Designing a minibinder against a bacterial VOC domain-containing protein

The target was a VOC domain-containing protein from bacteria.

Target sequence: MSLIIFSQVALTCQDQAATERFYTKNFGFKRARVALLPDGSQIVFIKMGDSAFYFELFQAQEESPIPAAVKDGYSFPSVRHLAFKVDNVDAKLAEMGEDAKITLGPVNFDDYIPGWRTVWLADPDGRIVEISQGFTDQENPPPLNKQ

Starting binder sequence: MSEKLRLLLIHLMNTEMLMEFMENQYRAKGRDPEDSPTYRQLKEMAKELRREIREQRRRDEEEARRQ

In silico complex, binder last:
Amino acid sequence: MSLIIFSQVALTCQDQAATERFYTKNFGFKRARVALLPDGSQIVFIKMGDSAFYFELFQAQEESPIPAAVKDGYSFPSVRHLAFKVDNVDAKLAEMGEDAKITLGPVNFDDYIPGWRTVWLADPDGRIVEISQGFTDQENPPPLNKQ
Amino acid sequence: MSEKLRLLLIHLMNTEMLMEFMENQYRAKGRDPEDSPTYRQLKEMAKELRREIREQRRRDEEEARRQ
């Protein structure tokens, strides 16, 4: 078995400090490295808990040319949203307080998985971040339908 | 317009977009969207969001008059 670990996602940020604060305060990340470049700019690495997963934060050089996402993310090919699993969605929202910029939900999906509850938030750059509870795997996932 | 009001308007828009999507899917299969607990939940959320928006507009108007 090859060793493969999902290591990082890079985010281009309008404000690296705001993004770092949002994810470290609310999602268990900690500053792990700041790579200071010769021109004085920086790349900030934040690590999630004791895992080997990072966000890599880059400073935006220009404004985004695309409109804000709607619902749970873009409907065109892209990264639709990022997601964090929690024990209890409502408790997490209460913890986040004013940081929880809810854009959709919370919604119960009991018809699919009893207890599956989800909410979608905007991060500081308008990225859609999902928080969910109760997701489980199917024991025997069926083949995909033809579209 | 306050940031709180802007966020509430976005939340309502997204809720209504999802309701419309579900309405279209159910009707295409000859089913009533009201049979979906999720759809009923979205309806109640939209009602509450409309109430909150009315209240926030009132607060924004009062704040504007003080300035």

All structures and binding outcomes described here were computed, not measured.

The first variant changed His11 to Tyr in the binder's first helix. The histidine lay against target Ile102, Thr103 and Leu104 and hydrogen-bonded to the backbone of Gly105. After this change, the binder was predicted to bind far more loosely. It could no longer be placed reliably on the target, perhaps because the longer tyrosine did not fit so close to the loop backbone.

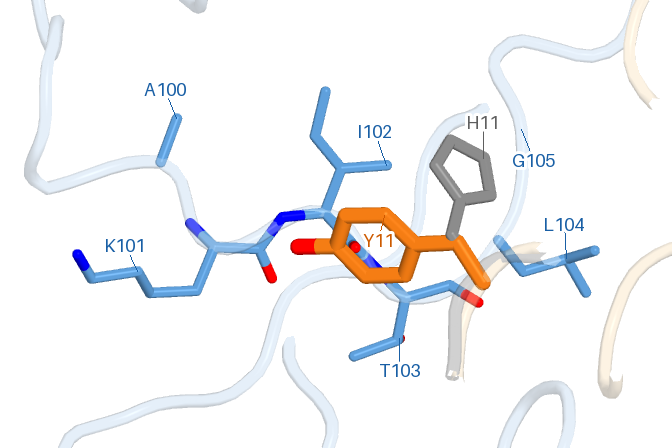
His11 to Tyr, overlaid on the earlier pose, with the old side chain in gray, the new one in orange and target Ala100 through Gly105 in blue. Throughout, dashed lines are the polar contacts of just the one model drawn; a bond that most other predictions lack is treated as absent in the text.

The next variant changed Met45 to Ala in the second helix, where the methionine covered target Gly105 and Pro106. Given alanine, the expected binding was greatly diminished, and no dependable bound structure emerged. A lone methyl group was probably too short to reach this patch.

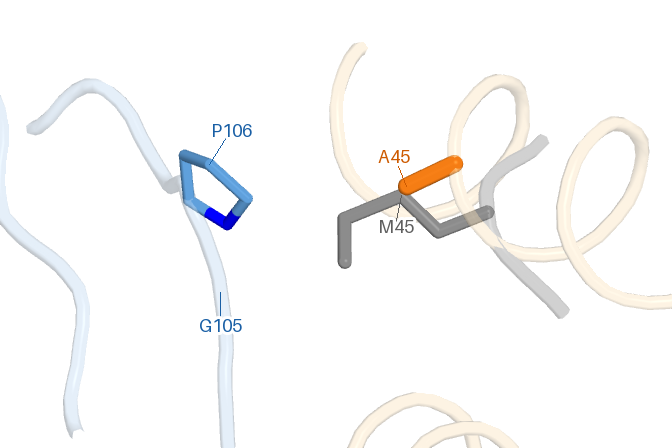
Met45 to Ala, beside target Gly105 and Pro106.

Met17 to Ile altered a first-helix residue that rested on target Val70 and Lys71. With isoleucine, the binder's predicted engagement was severely impaired. Its position became uncertain, possibly because isoleucine, which branches next to the backbone, could not follow the path of the flexible methionine.

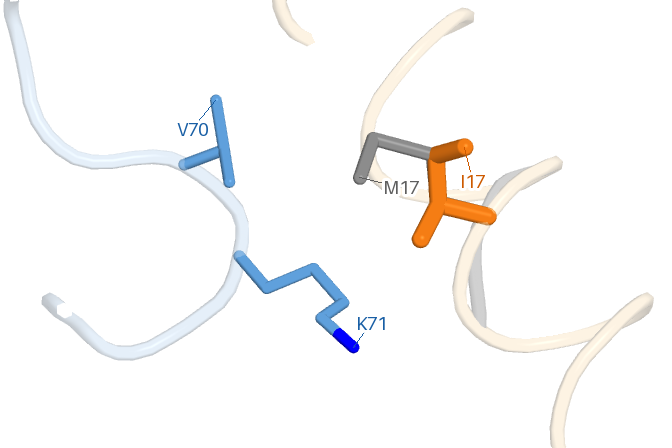
Met17 to Ile, overlaid on the earlier pose near target Val70 and Lys71.

His11 to Asn replaced the histidine that bonded to target Gly105 and lay along Ile102 through Leu104. The prediction was a better binder, and it became the incumbent. Asparagine kept the backbone hydrogen bond and the contacts with Thr103 and Leu104, though not Ile102. Elsewhere, binder Glu3 reached target Lys101, and binder Ser36 and Thr38 gained hydrogen bonds to target Asp111. Binder Asn14 lost its bond to target Lys71, and Met17 drew away from that loop. A smaller side chain making the same bond may have let the helices settle more favorably.

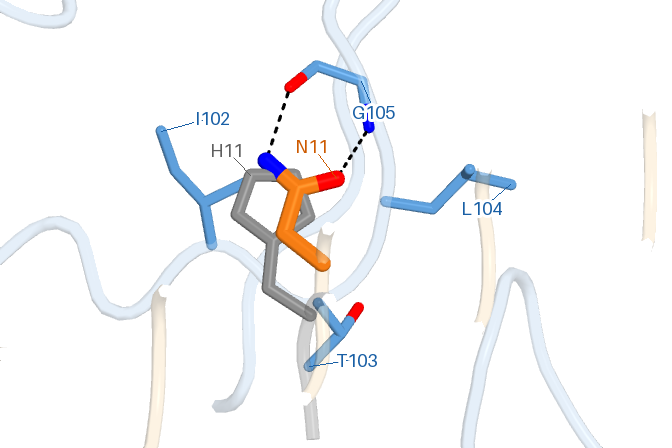
His11 to Asn, beside target Ile102 through Gly105.

With Asn11 carried forward, the next variant changed Glu3 to Trp. This glutamate, near the start of the first helix, leaned on target Lys101 and formed a salt bridge with it. After the change, the binder was expected to bind much more weakly. No reliable complex was found; losing the charge pair and adding a bulky ring were both plausible causes.

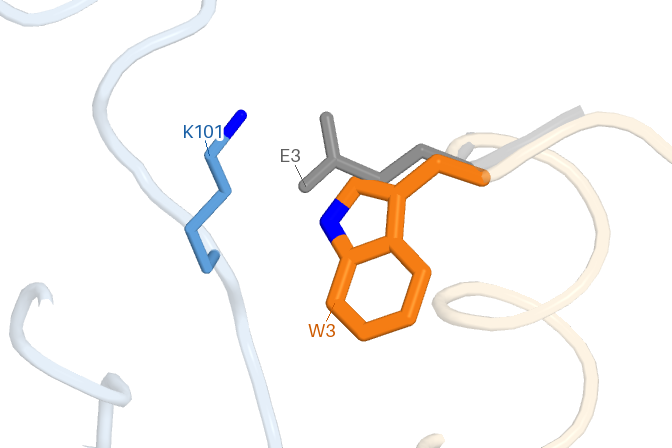
Glu3 to Trp, overlaid on the earlier pose near target Lys101.

Ile10 to Phe was paired with Thr38 to Leu. Ile10 touched target Thr103 from the first helix, while Thr38, in the second, hydrogen-bonded to target Asp111 and the backbone of Asn108. Given both changes, computed binding was sharply diminished, with no clear placement of the binder. Leucine lacks threonine's hydroxyl and phenylalanine may have crowded the loop, but their effects could not be separated.

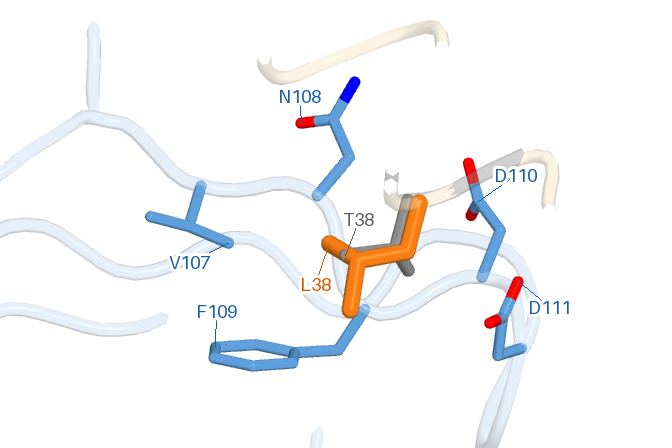
Thr38 to Leu, overlaid on the earlier pose near target Val107 through Asp111.

Another variant combined Glu3 to Trp with Leu7 to Asp. Both first-helix residues touched target Lys101, the glutamate also through its salt bridge. When the binder took on this pair, its modelled engagement was badly impaired. The bound arrangement was uncertain, and since Trp3 had been damaging alone, the result said little about Asp7 except that its negative charge offered no rescue.

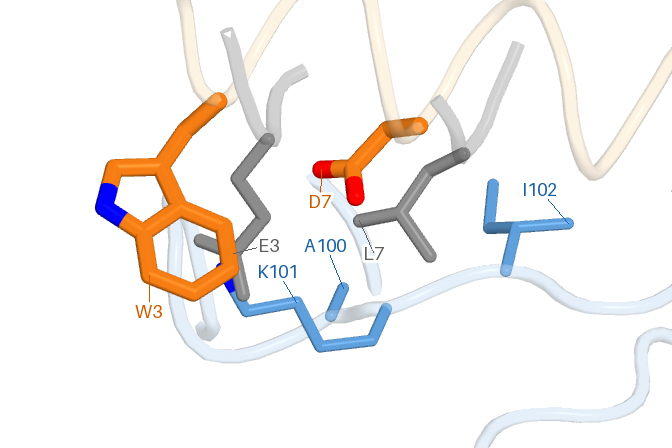
Glu3 to Trp and Leu7 to Asp, beside target Ala100, Lys101 and Ile102.

Ala64 to Arg changed the far end of the second helix, which had no lasting contact with the target. The computed result was a worse binder. Arginine also stayed clear of the target, and binder Met17 regained contact with target Lys71. These contacts did not explain the decline.

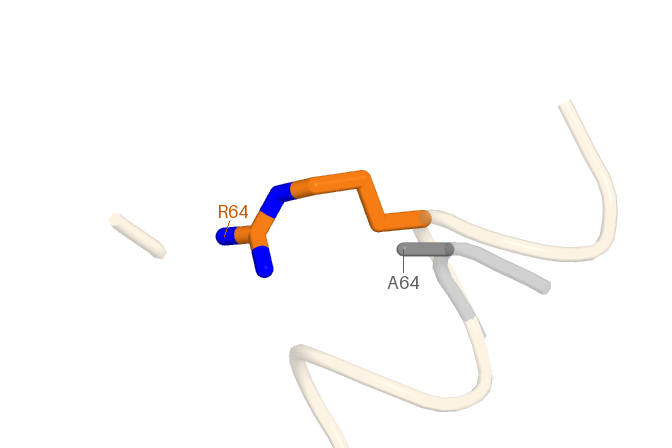
Ala64 to Arg, with no target residue near enough to show.

Ile10 to Val removed one carbon from the binder side chain resting on target Thr103. After this change, the binder was predicted to hold far more loosely. Valine only grazed Thr103, although binder Asn11 picked up a contact with target Ile102. The position seemed to need the extra reach of isoleucine.

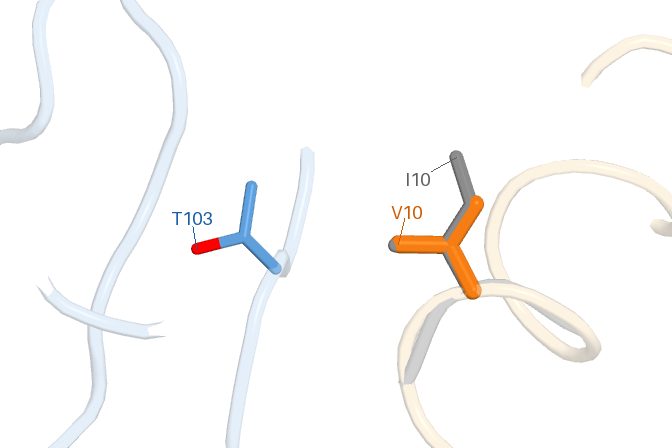
Ile10 to Val, beside target Thr103.

Met17 to Trp and Met45 to Leu came together. In the incumbent, Met17 merely brushed target Lys71, and Met45 lay on target Pro106. Given the pair, the expected binding was improved, and both changes joined Asn11 in a new incumbent. Trp17 settled against Lys71, and Leu45 against target Gly105. An indole ring can cover the hydrocarbon stem of a lysine, and leucine can lie close to the backbone that glycine leaves exposed. Either or both may have helped.

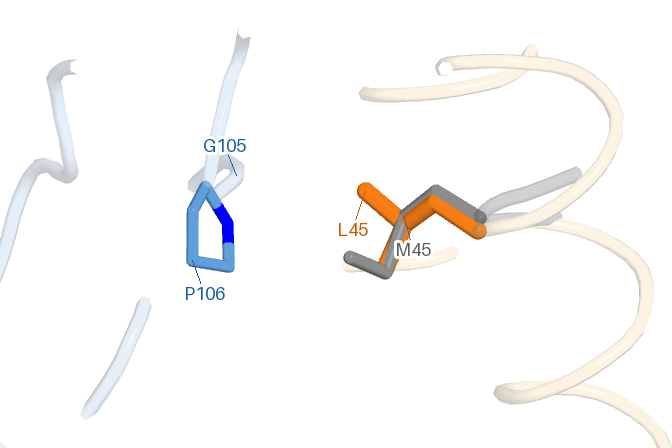
Met45 to Leu, beside target Gly105 and Pro106.

Leu7 to Glu placed an acid where the binder's leucine had leaned on target Lys101. With glutamate, predicted engagement was impaired. Glu7 kept the contact and added a salt bridge, but binder Glu3 no longer lay against Lys101, and binder Thr38 lost its hydrogen bonds to target Asp111. The new charge pair apparently did not repay the contacts that were lost.

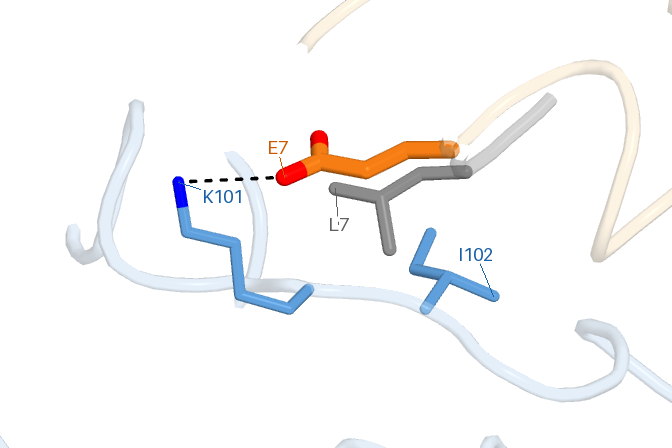
Leu7 to Glu, beside target Lys101 and Ile102.

The next variant joined Asn14 to His with Leu45 to Ile. From the first helix, Asn14 touched target Lys71 and Leu104 and hydrogen-bonded to the backbone of Thr103; binder Leu45 covered target Gly105. The prediction was a far worse binder, without a trustworthy bound structure. Histidine may have broken the backbone bond, or isoleucine may have fitted poorly, but neither was tested alone.

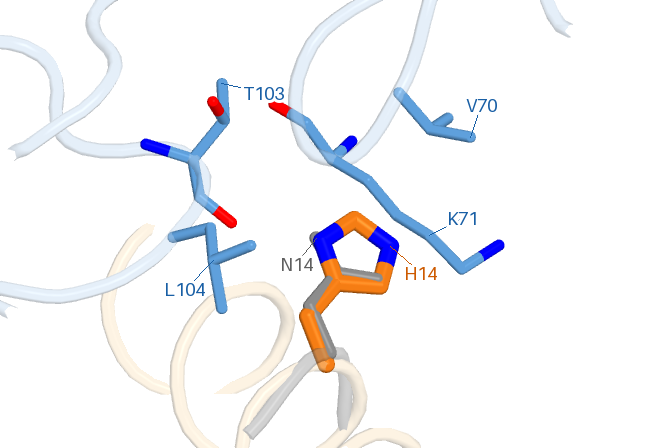
Asn14 to His, overlaid on the earlier pose near target Val70, Lys71, Thr103 and Leu104.

Arg27 to Tyr changed a first-helix residue that made no consistent contact with the target. Afterward, the binder was expected to bind about as before, and the incumbent stayed. Tyrosine found no regular partner on the target either, which probably explained the indifference.

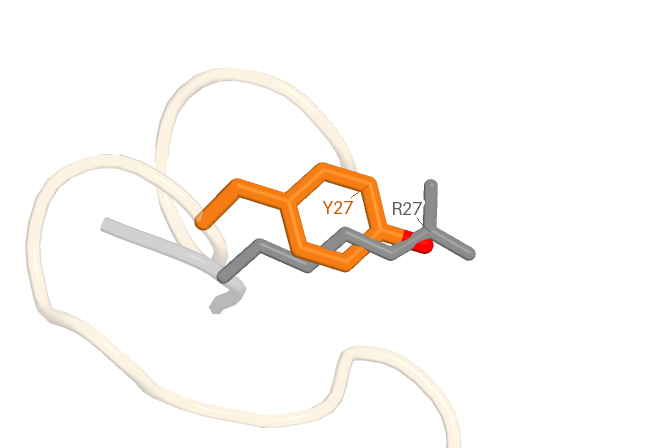
Arg27 to Tyr, with no target residue near enough to show.

Met22 to Phe replaced a first-helix side chain that only skimmed target Asp111. Given phenylalanine, modelled binding was improved, and this variant became the incumbent. The new ring lay against target Tyr112. Binder Ile10 and Asn11 also settled onto target Thr103, Asn11 left target Ile102, and binder Asn14 recovered its hydrogen bond to the backbone of target Lys71. The meeting of two aromatic rings probably extended the nonpolar interface and steadied the helix.

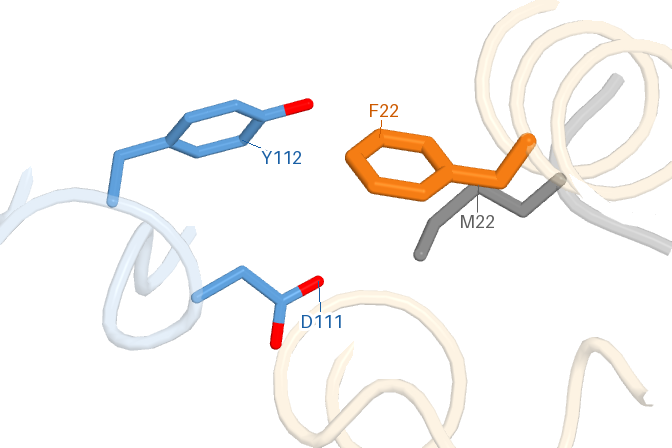
Met22 to Phe, beside target Asp111 and Tyr112.

Leu7 to Ser shortened the binder side chain lying on target Lys101. Once the binder took on serine, its computed engagement was impaired. Ser7 hydrogen-bonded to the backbone of target Ile102, and binder Asn11 shifted from Thr103 to Ile102. Binder Glu3 lost its close contact with Lys101, and Asn14 its bond to target Lys71. As with glutamate, a new polar interaction seemed a poor exchange for leucine's nonpolar contact.

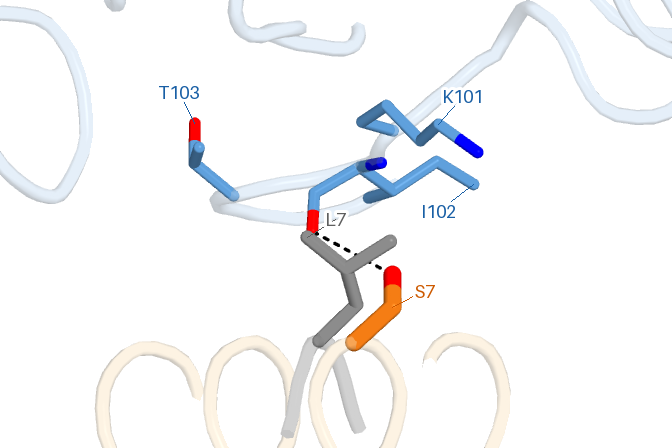
Leu7 to Ser, beside target Lys101, Ile102 and Thr103.

Gln41 to Ile altered a second-helix residue that touched target Val107 and Asn108 and hydrogen-bonded to the backbone of Pro106 and Asn108. The modelled result was a much worse binder. Isoleucine still touched Asn108 but could form neither bond, which was the likely cause. Binder Leu18 also moved from target Val107 to Phe109, and binder Asn14 lost its bond to target Lys71.

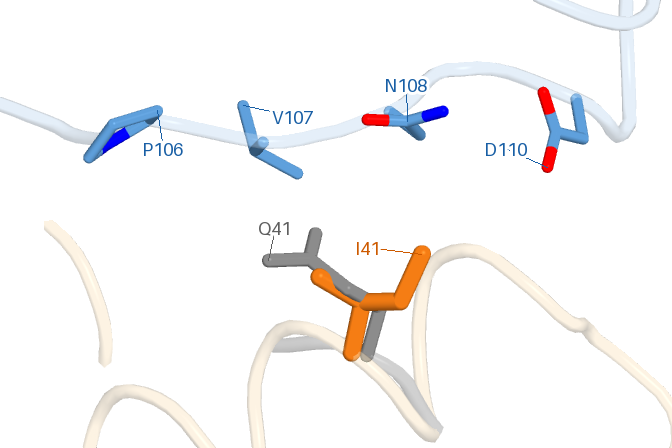
Gln41 to Ile, beside target Pro106, Val107, Asn108 and Asp110.

Glu3 to Trp was then combined with Asn11 to Pro. Glu3 formed the salt bridge with target Lys101, while Asn11 touched target Thr103 and Leu104 and bonded to the Gly105 backbone. After both changes, the binder was predicted to bind far more weakly and could not be positioned with confidence. Proline tends to break helices and lacks asparagine's side-chain amide, although Trp3 alone could have accounted for the result.

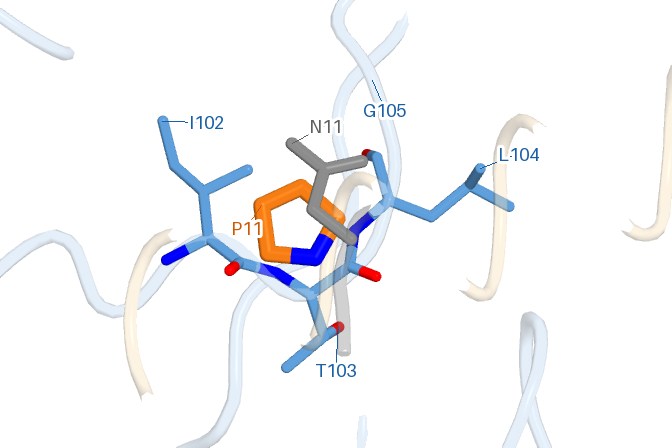
Asn11 to Pro, overlaid on the earlier pose near target Ile102 through Gly105.

Pro37 to Val was paired with Gln41 to Arg. Pro37 rested on target Asp111 at the start of the second helix, and Gln41 held the target backbone at Pro106 and Asn108 while touching Val107. Given these changes, the expected binding was greatly diminished. The Val37 backbone hydrogen-bonded to Asp111, and Arg41 touched Asn108 and formed a salt bridge with target Asp110. Losing glutamine's backbone bonds was again a plausible cause, though the valine may have contributed.

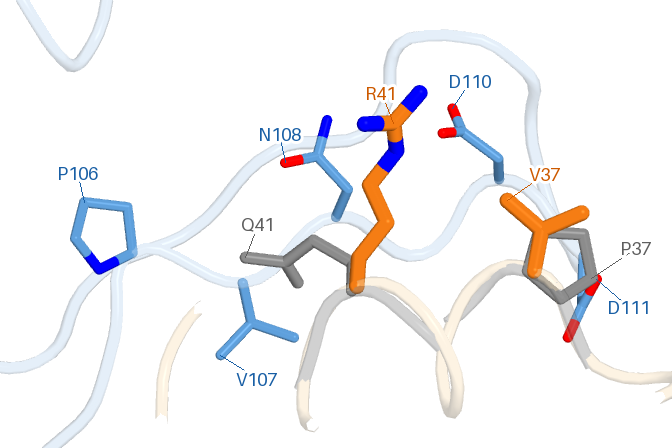
Gln41 to Arg and Pro37 to Val, beside target Pro106, Val107, Asn108, Asp110 and Asp111.

The best design overall carried His11 to Asn, Met17 to Trp, Met22 to Phe and Met45 to Leu. It was predicted to bind far better than the starting design, and its interface was modelled with confidence.

Final binder sequence: MSEKLRLLLINLMNTEWLMEFFENQYRAKGRDPEDSPTYRQLKELAKELRREIREQRRRDEEEARRQ

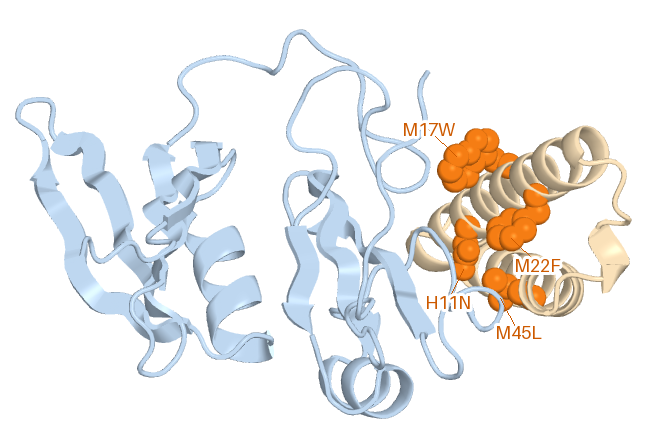
The whole final complex, with the target in pale blue, the binder in pale orange and the side chains that differ from the start as orange spheres.

The target site consisted of loops, Val70 through Asp72 and Lys101 through Tyr112, and the predictions favored amide side chains that could bond to their exposed backbone. Binder Asn11 held target Gly105, Asn14 held target Lys71 and Thr103, and Gln41 held target Pro106 and Asn108. Binder Thr38 also bonded to the Asn108 backbone and, with binder Tyr26 and Ser36, supplied hydrogen bonds to target Asp111.

Around these bonds, the predictions favored nonpolar binder side chains of suitable length and shape: Leu7 on target Lys101, beside the salt bridge from binder Glu3; Ile10 on target Thr103; and aromatic Phe22 on target Tyr112. Trp17 on target Lys71 and Leu45 on target Gly105 were supported only as a pair, while binder Leu18 and Leu42 covered target Val107 but were never varied.

The predictions disfavored tryptophan at binder position 3, tyrosine at 11, isoleucine at 17, polar residues at 7, and trimming position 10 to valine or 45 to alanine. Both variants that gave up Gln41 also fared poorly, and a new salt bridge or hydrogen bond was no assurance of better predicted binding when existing contacts were lost along with it.